# Side-chain edits in a minibinder against Mini-ribonuclease 3

The target was Mini-ribonuclease 3 from Cyanophyceae.

Target sequence: MPLEGLLCPTQGLAQYSEQQLRSLSPLALAYIGDAVFELFVRSRLLWPPQQVRTFHRQVVSHVRAEQQAQYLECLQPYLSAAEKDILRRARNAASGRKVRASLRDYRQATALEALLGYLYLTDAQRLIEILSYLPITPEVIPAEATQP

Starting binder: GLEDMLDELEDIDDNIENLTKATAIRKMKRAKSVVKEIKASGNTDASFQARRIFRRAKYKFRDRYFLQ

The predicted pose of the binder on its target:
């Protein structure tokens, strides 16, 4: 099934008013974007077929917060001012009080997902364009590399 | 409070791949309980955040301990 068909399963994504969009919390947008990004990654890595363990390991490597933070850095040159405002709001909403090594990565991953969730709801063509900038390709791991 | 519970979920997510299998199972059970408590609070933003953290931890947990 084409990605375009998946991106239009709701009751007309372009029907949200600007007021409705602003009323959605950045964390709700990130909740949507989490699913959008994972679906994209899984779809991109599905071919060629691999062992289940290998497929899942590759998916995990792309969706973990540390990697998403790096992906957001890659996207910065392509983002509009409005898109950067979404990132700022989402980072602020994803704050924790304890300092930890993962806090920056978590905030950046939340920001990426909020942007993707927003674009999923408002601009499927832009969503596809943004995702196309990410270096997500299958890495075939030879089966003989698992020998004792 | 809610911030402490979210911090606990983040700690579990950060460390879930570096535990014994038995400890990881216990931590995932604890994380599921914490998510339920956050949801019962009625705070929608905390609930969205908790579900996302739990989903990330669960995915890493399954990859590390059950899909080998």
């Amino acid at each position: 099934m084409p990605l375009e068909g998946l991106l239009c399963p709701t009751q007309g994504l372009a029907q949200y008013s600007e007021q409705q969009l602003r009323s959605l919390s950045p964390l709700a947008l990130a909740y949507i974007g989490d699913a959008v990004f994972e679906l994209f990654v899984r779809s991109r890595l599905l071919w060629p077929p691999q062992q289940v363990r290998t497929f899942h390991r590759q998916v995990v490597s792309h969706v973990r917060a540390e990697q998403q933070a790096q992906y957001l850095e890659c996207l910065q040159p392509y983002l509009s001012a409005a898109e950067k405002d979404i990132l700022r709001r989402a980072r602020n909403a994803a704050s924790g009080r304890k300092v930890r090594a993962s806090l920056r990565d978590y905030r950046q991953a939340t920001a990426l997902e909020a942007l993707l969730g927003y674009l999923y709801l408002t601009d499927a063509q832009r969503l596809i364009e943004i995702l196309s900038y990410l270096p997500i390709t299958p890495e075939v791991i030879p089966a003989e590399a698992t020998q004792p | 409070g809610l911030e402490d519970m979210l911090d606990e979920l983040e700690d579990i997510d950060d460390n879930i791949e570096n535990l014994t299998k038995a400890t990881a199972i216990r931590k995932m059970k604890r994380a599921k309980s914490v998510v339920k408590e956050i949801k019962a609070s009625g705070n929608t933003d905390a609930s969205f955040q908790a579900r996302r953290i739990f989903r990330r931890a669960k995915y890493k947990f399954r990859d590390r301990y059950f899909l080998q």

All structures and binding outcomes here are predictions drawn from a modelled interface, not measurements.

## Mutant 1

With p.Phe48Gln/p.Arg51Trp, the modelled interaction got much weaker than in the starting design, the initial reference. In binder helix 3, Phe48 had rested against target Leu27, Ala28 and Tyr31, and Arg51 against that same tyrosine. The mutant could not be placed reliably. Polar glutamine may have suited this hydrophobic patch poorly, but the two edits could not be judged separately.

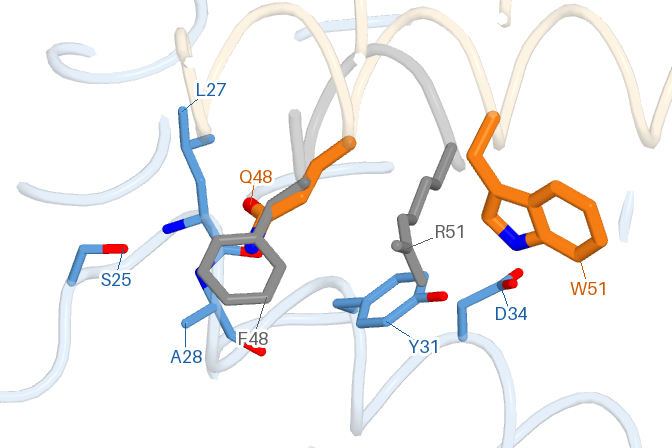
Close-up of p.Phe48Gln/p.Arg51Trp, with old side chains gray, new ones orange, and target residues, including Leu27, Ala28 and Tyr31, blue. Only one of the repeated predictions is pictured each time, with dashes for its possible hydrogen bonds; the discussion ignores those that don't recur across predictions.

## Mutant 2

The p.Asp14Asn/p.Arg55Lys mutant was expected to be a much stronger binder and became the reference. In binder helix 1, Asn14 gave up aspartate's salt bridge to target Arg100, but kept the hydrogen bond to target Ser102 and packed against it. In helix 3, Lys55 preserved the salt bridges to target Asp34 and Glu38. Other contacts appeared, including binder Glu10 against target Tyr106. Neither edit could take the credit alone.

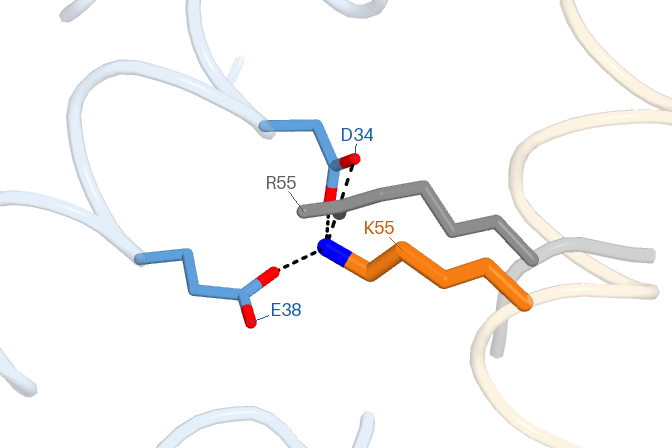
The p.Arg55Lys edit beside target Asp34 and Glu38.

## Mutant 3

Introducing p.Asp45Tyr made the modelled interaction far weaker. Asp45, in binder helix 3, had hydrogen-bonded to target Ser25 and touched target Leu27. No dependable binding geometry emerged with tyrosine, perhaps because its large ring could not fit where the short carboxylate had made that bond.

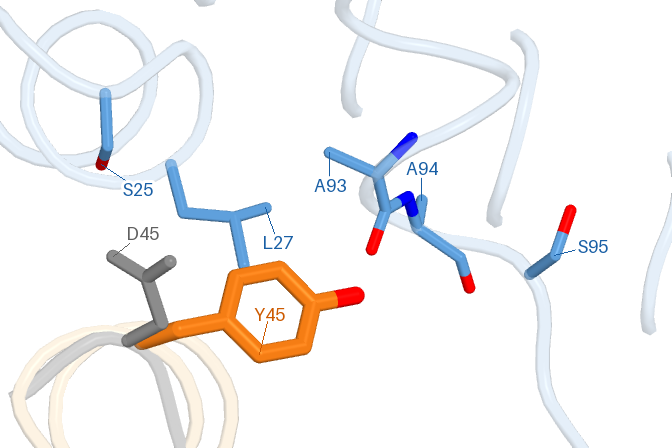
The p.Asp45Tyr mutant overlaid on the reference pose, near target Ser25 and Leu27.

## Mutant 4

The edit p.Glu10Leu gave what was expected to be a far stronger binder, and it was carried forward. Both side chains lay against target Tyr106, but leucine probably offered the ring a better nonpolar partner, with no charge to strip of water. Along helix 1, binder Leu6 gained contact with target Ser95, and binder Asp7 replaced Glu3 in a salt bridge to target Arg97.

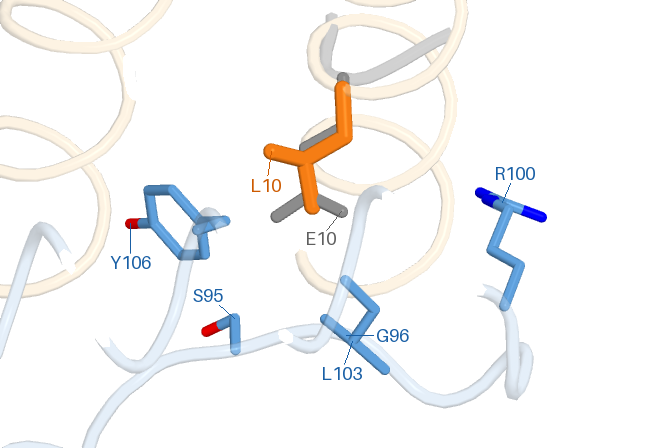
The p.Glu10Leu edit near target Leu103 and Tyr106.

## Mutant 5

After p.Glu3Pro/p.Asp7Leu, the modelled interaction was about the same, so the reference stayed. Binder Pro3 lost glutamate's hydrogen bond to target Ser95. Binder Leu7 traded a salt bridge and a backbone hydrogen bond with target Arg97 for packing against target Leu103. Either the new hydrophobic contact compensated, or those polar links had contributed little.

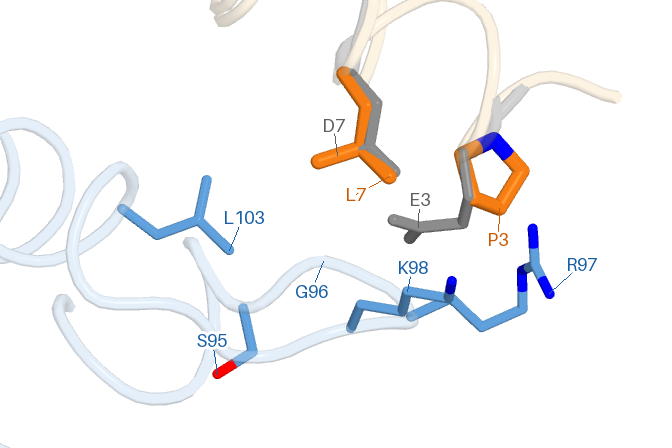
The p.Glu3Pro/p.Asp7Leu edits with target Ser95, Arg97 and Leu103.

## Mutant 6

The p.Val34Leu mutant was expected to bind much like the reference and was not kept. The position lay in binder helix 2, where neither residue touched the target consistently, so a slightly larger hydrophobic side chain presumably had little to affect.

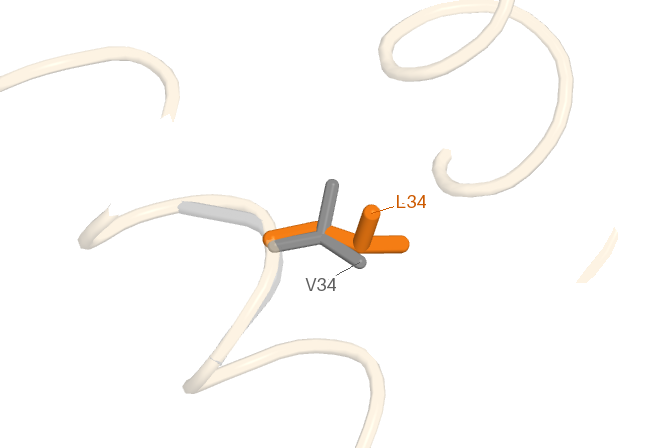
The p.Val34Leu edit, with no target residue near enough to draw.

## Mutant 7

Making p.Arg52Met left the modelled interaction essentially unchanged, and the reference stood. Binder Arg52 had hydrogen-bonded to target Tyr106 and Thr110 and formed a salt bridge with target Glu113. Methionine lost all of these but still packed against target Ala30, Tyr31 and Asp34. This suggested that the long side chain's packing mattered more than its charged tip, whose bonds may only have repaid the cost of leaving water.

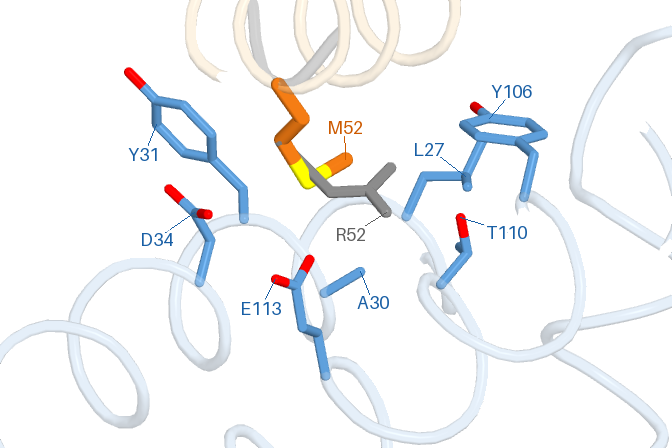
The p.Arg52Met edit among target Ala30, Tyr31, Asp34 and Glu113.

## Mutant 8

A much weaker binder was expected from p.Phe48Ile. Binder Ile48 reached target Tyr31 but no longer Leu27 or Ala28, and nearby binder Asp45 and Gln49 lost hydrogen bonds to target Ser25 and Ser95, respectively. Hydrophobicity alone seemed insufficient: isoleucine branches close to the backbone and may have been poorly shaped for this patch.

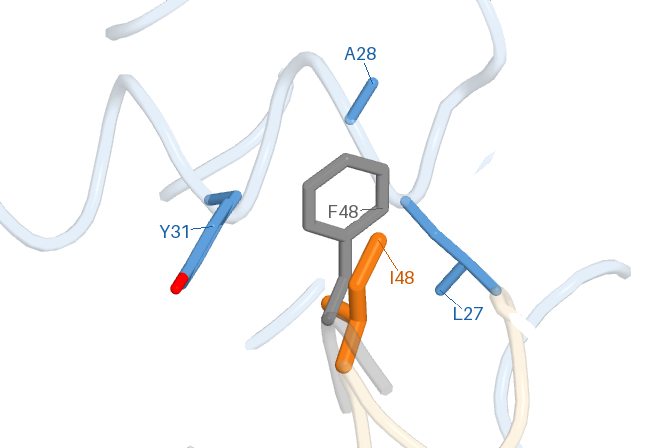
The p.Phe48Ile edit facing target Leu27, Ala28 and Tyr31.

## Mutant 9

The modelled interaction held roughly steady with p.Asp7His, which was not adopted. Binder His7 dropped aspartate's links to target Arg97, instead hydrogen-bonding to the backbone of target Ser95 and touching target Leu103. As in mutant 5, this position appeared able to swap partners at little cost.

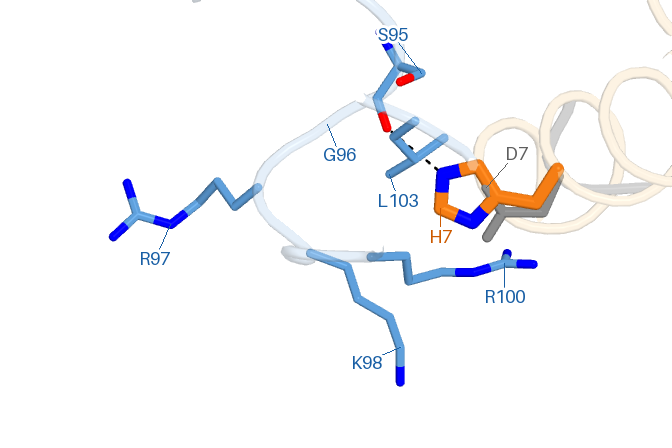
The p.Asp7His edit alongside target Ser95, Arg97 and Leu103.

## Mutant 10

With p.Tyr59Gly, binding was expected to remain about the same, and the reference was retained. Binder Tyr59 had hydrogen-bonded to target Glu38 and Arg42 and lain across a surface including target His56, Val60 and Val63. Glycine kept only a backbone hydrogen bond to that histidine. The contacts did not explain why so large a loss was tolerated.

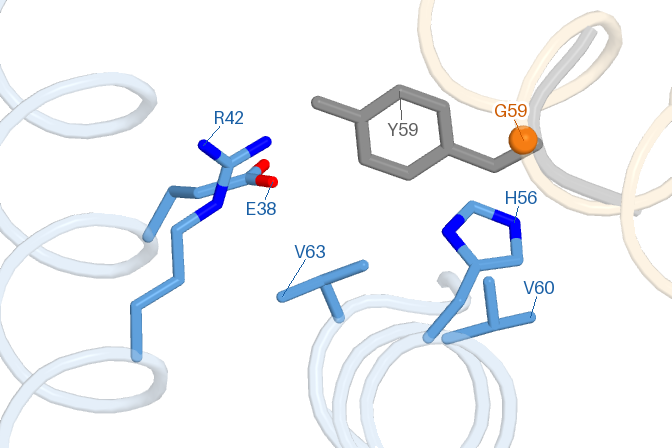
The p.Tyr59Gly edit with target Glu38, Arg42, His56, Val60 and Val63.

## Mutant 11

The pair p.Arg51Trp/p.Asp63His weakened the modelled interaction. Binder Trp51 kept contact with target Tyr31 and added target Asp34, while binder His63 still touched target Arg57. However, binder Arg52 lost its packing against target Tyr31. Crowding by tryptophan or the removal of a negative charge beside target Arg57 could each have been responsible.

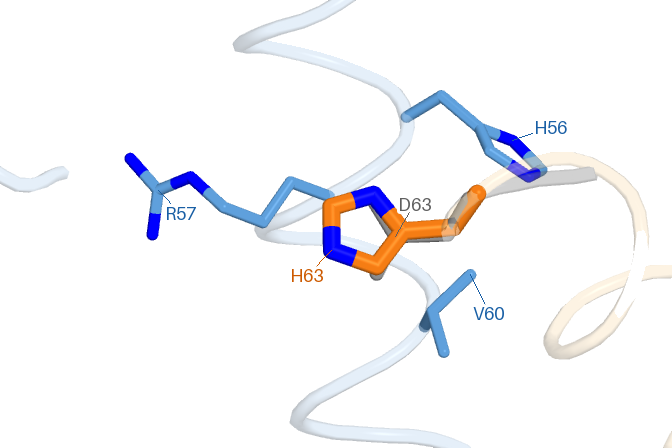
The p.Asp63His edit near target His56, Arg57 and Val60.

## Mutant 12

The p.Lys55Asn/p.Tyr59Lys mutant was expected to be a far weaker binder. Binder Asn55 made no lasting contact, forfeiting the salt bridges to target Asp34 and Glu38. Binder Lys59 paired with target Glu38 but lost tyrosine's broad packing. Since glycine had been tolerated at 59, losing the charge at 55 was the likelier cause, although Lys59 might have done harm of its own.

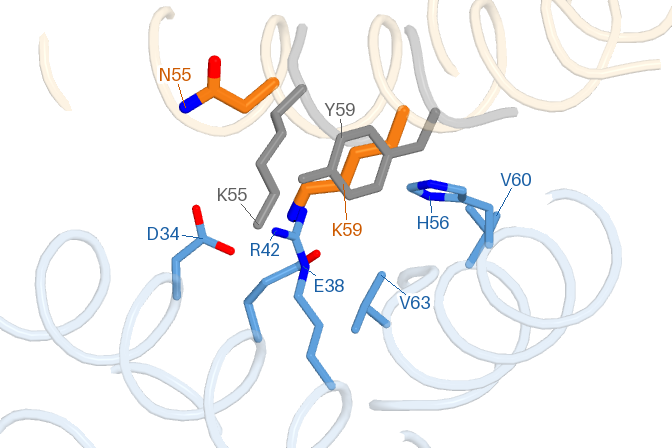
The p.Lys55Asn/p.Tyr59Lys edits opposite target Asp34, Glu38 and Arg42.

## Mutant 13

On its own, p.Asp63Ser made the modelled interaction much weaker. Binder Asp63 had leaned on target Arg57, whereas serine only grazed target His56, Arg57 and Val60. A carboxylate near that arginine plausibly supplied an attraction that a small, neutral side chain could not.

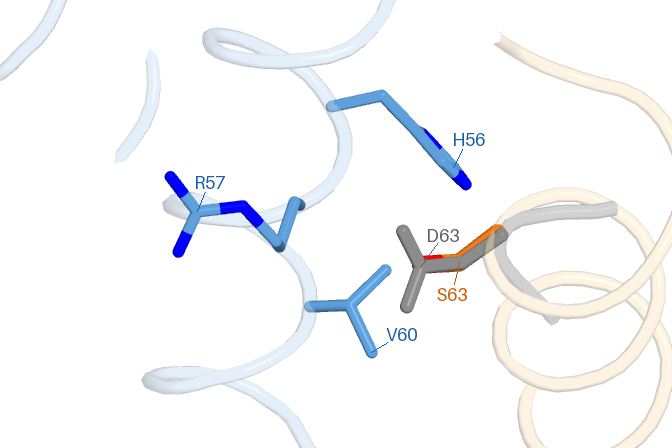
The p.Asp63Ser edit beside target His56, Arg57 and Val60.

## Mutant 14

The modelled interaction got far weaker with p.Lys60Gln. Binder Lys60 had packed against target Arg64, despite their like charges, and formed a salt bridge to target Glu66. The glutamine mutant had no trustworthy placement on the target. Lysine's packing and charge pairing may therefore have outweighed the apparent repulsion.

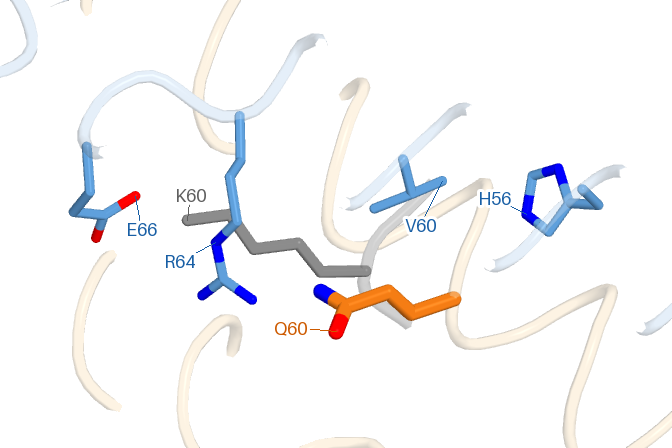
The p.Lys60Gln edit near target Arg64 and Glu66.

## Mutant 15

The p.Phe66Ile mutant was expected to be a stronger binder and took over as the reference. Neither side chain, late in binder helix 3, made a persistent target contact. Elsewhere, binder Arg56 merely stopped touching target Ala65, so the contacts offered no explanation for the gain.

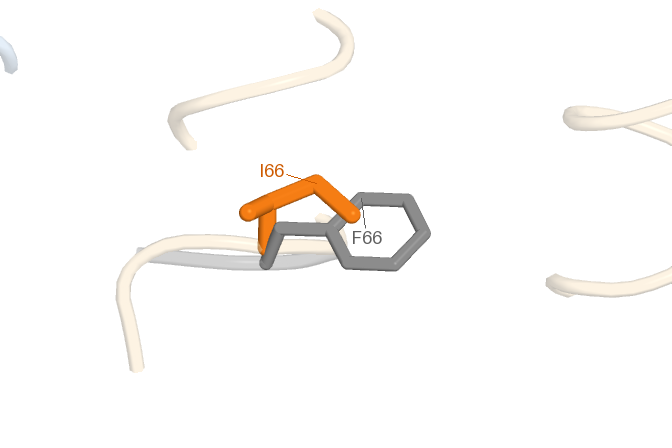
The p.Phe66Ile edit, with no target residue close enough to show.

## Mutant 16

Combining p.Glu3Asp/p.Asp63Tyr produced a much weaker modelled interaction. Binder Asp3 exchanged hydrogen bonds to target Ser95 and Gly96 for a salt bridge to target Arg97. Binder Tyr63 still touched target Arg57 but lost the salt bridge that aspartate made in this reference. That fitted the earlier signs that position 63 favored a negative charge, though the edit at 3 could have contributed.

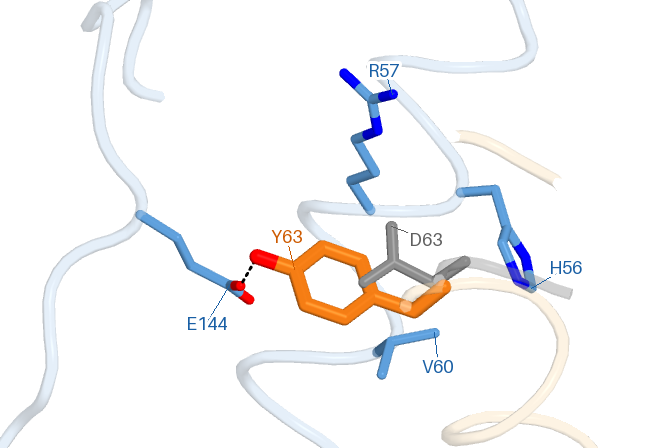
The p.Asp63Tyr edit with target His56, Arg57 and Val60.

## Mutant 17

No real change in binding was expected from p.Phe48Leu, and the reference kept phenylalanine. Binder Leu48 lost target Leu27 but held on to target Ala28 and Tyr31. Leucine branches farther from the backbone than isoleucine, which may have let it cover enough of the patch where its isomer had not.

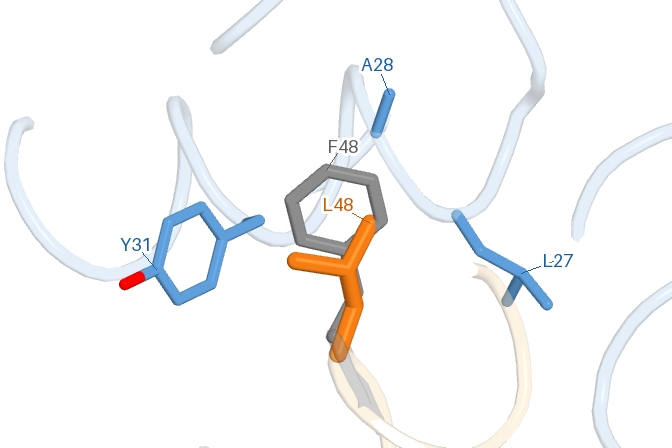
The p.Phe48Leu edit facing target Leu27, Ala28 and Tyr31.

## Mutant 18

The p.Phe48Trp/p.Lys55Leu mutant was expected to be a much weaker binder. Its position on the target was too uncertain to assign contacts. Tryptophan may have been too bulky for target Leu27, Ala28 and Tyr31, while leucine could not replace lysine's salt bridges to target Asp34 and Glu38. Either edit might have sufficed.

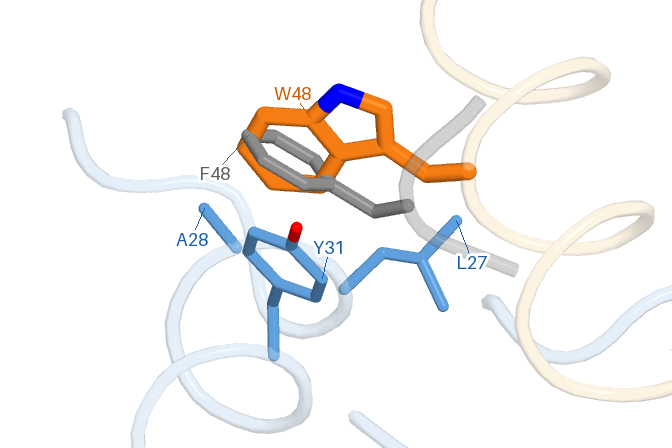
The p.Phe48Trp edit beside target Leu27, Ala28 and Tyr31.

## Mutant 19

Under p.Leu10Asn/p.Arg56Ile, the modelled interaction became far weaker. Binder Leu10 had packed against target Tyr106. Binder Arg56 had hydrogen-bonded to target Gln68 and the backbone of target Val63, and paired with target Glu113. No convincing complex emerged. Each edit plausibly mismatched its site, one putting a polar group against a ring and the other a hydrocarbon among polar partners, but their effects were not separated.

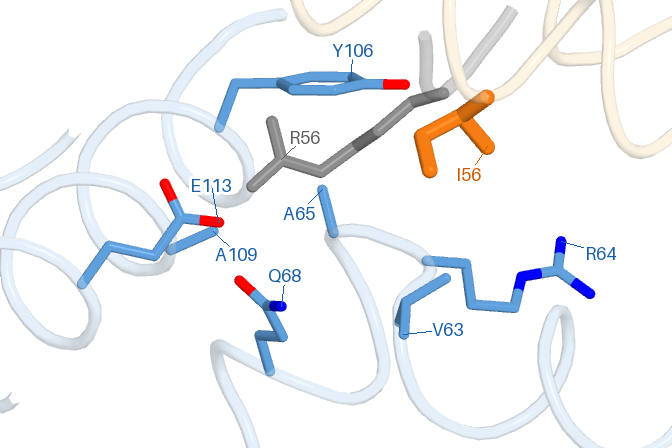
The p.Arg56Ile edit among target Val63, Gln68 and Glu113.

## The best design and what the predictions favored

Mutant 15 was the best overall. It carried p.Glu10Leu/p.Asp14Asn/p.Arg55Lys/p.Phe66Ile and was expected to be a far stronger binder than the starting design.

Final binder: GLEDMLDELLDIDNNIENLTKATAIRKMKRAKSVVKEIKASGNTDASFQARRIFKRAKYKFRDRYILQ

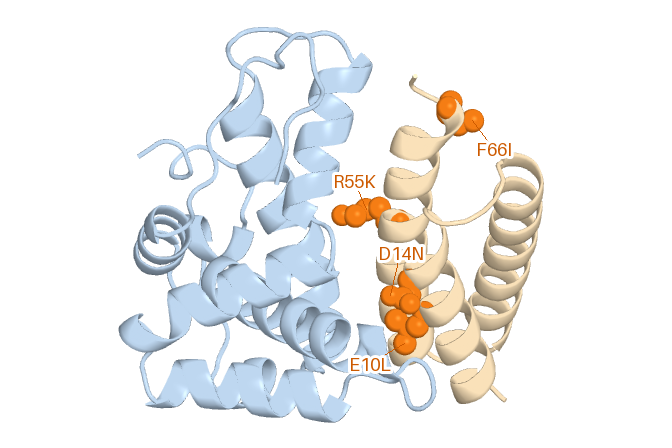
The whole final complex, with the target pale blue, the binder pale orange and side chains that differ from the start as orange spheres.

Binder helix 3 carried most of the modelled interface, supported by helix 1. The predictions favored two hydrophobic anchors: leucine at binder position 10 against target Tyr106, and phenylalanine or leucine at 48 against the patch around target Tyr31.

Around these, they favored polar binder residues matched to their neighbors: Asp45 by target Ser25, Lys55 facing target Asp34 and Glu38, Lys60 near target Arg64 and Glu66, and Asp63 beside target Arg57. The binder's Asn14, Lys55 and Arg56 looked worth keeping, though that evidence came only from paired edits. Its Ile66 was favored for no evident reason.

The predictions argued against isoleucine at binder position 48, tyrosine at 45, glutamine at 60, and removing the charge at 63 or, less certainly, 55. Positions 3, 7, 34, 52 and 59 each tolerated at least one replacement, even though the last two were rich in contacts. Overall, the predictions favored well-shaped hydrophobic side chains at the target's two tyrosine patches and complementary charges along binder helix 3.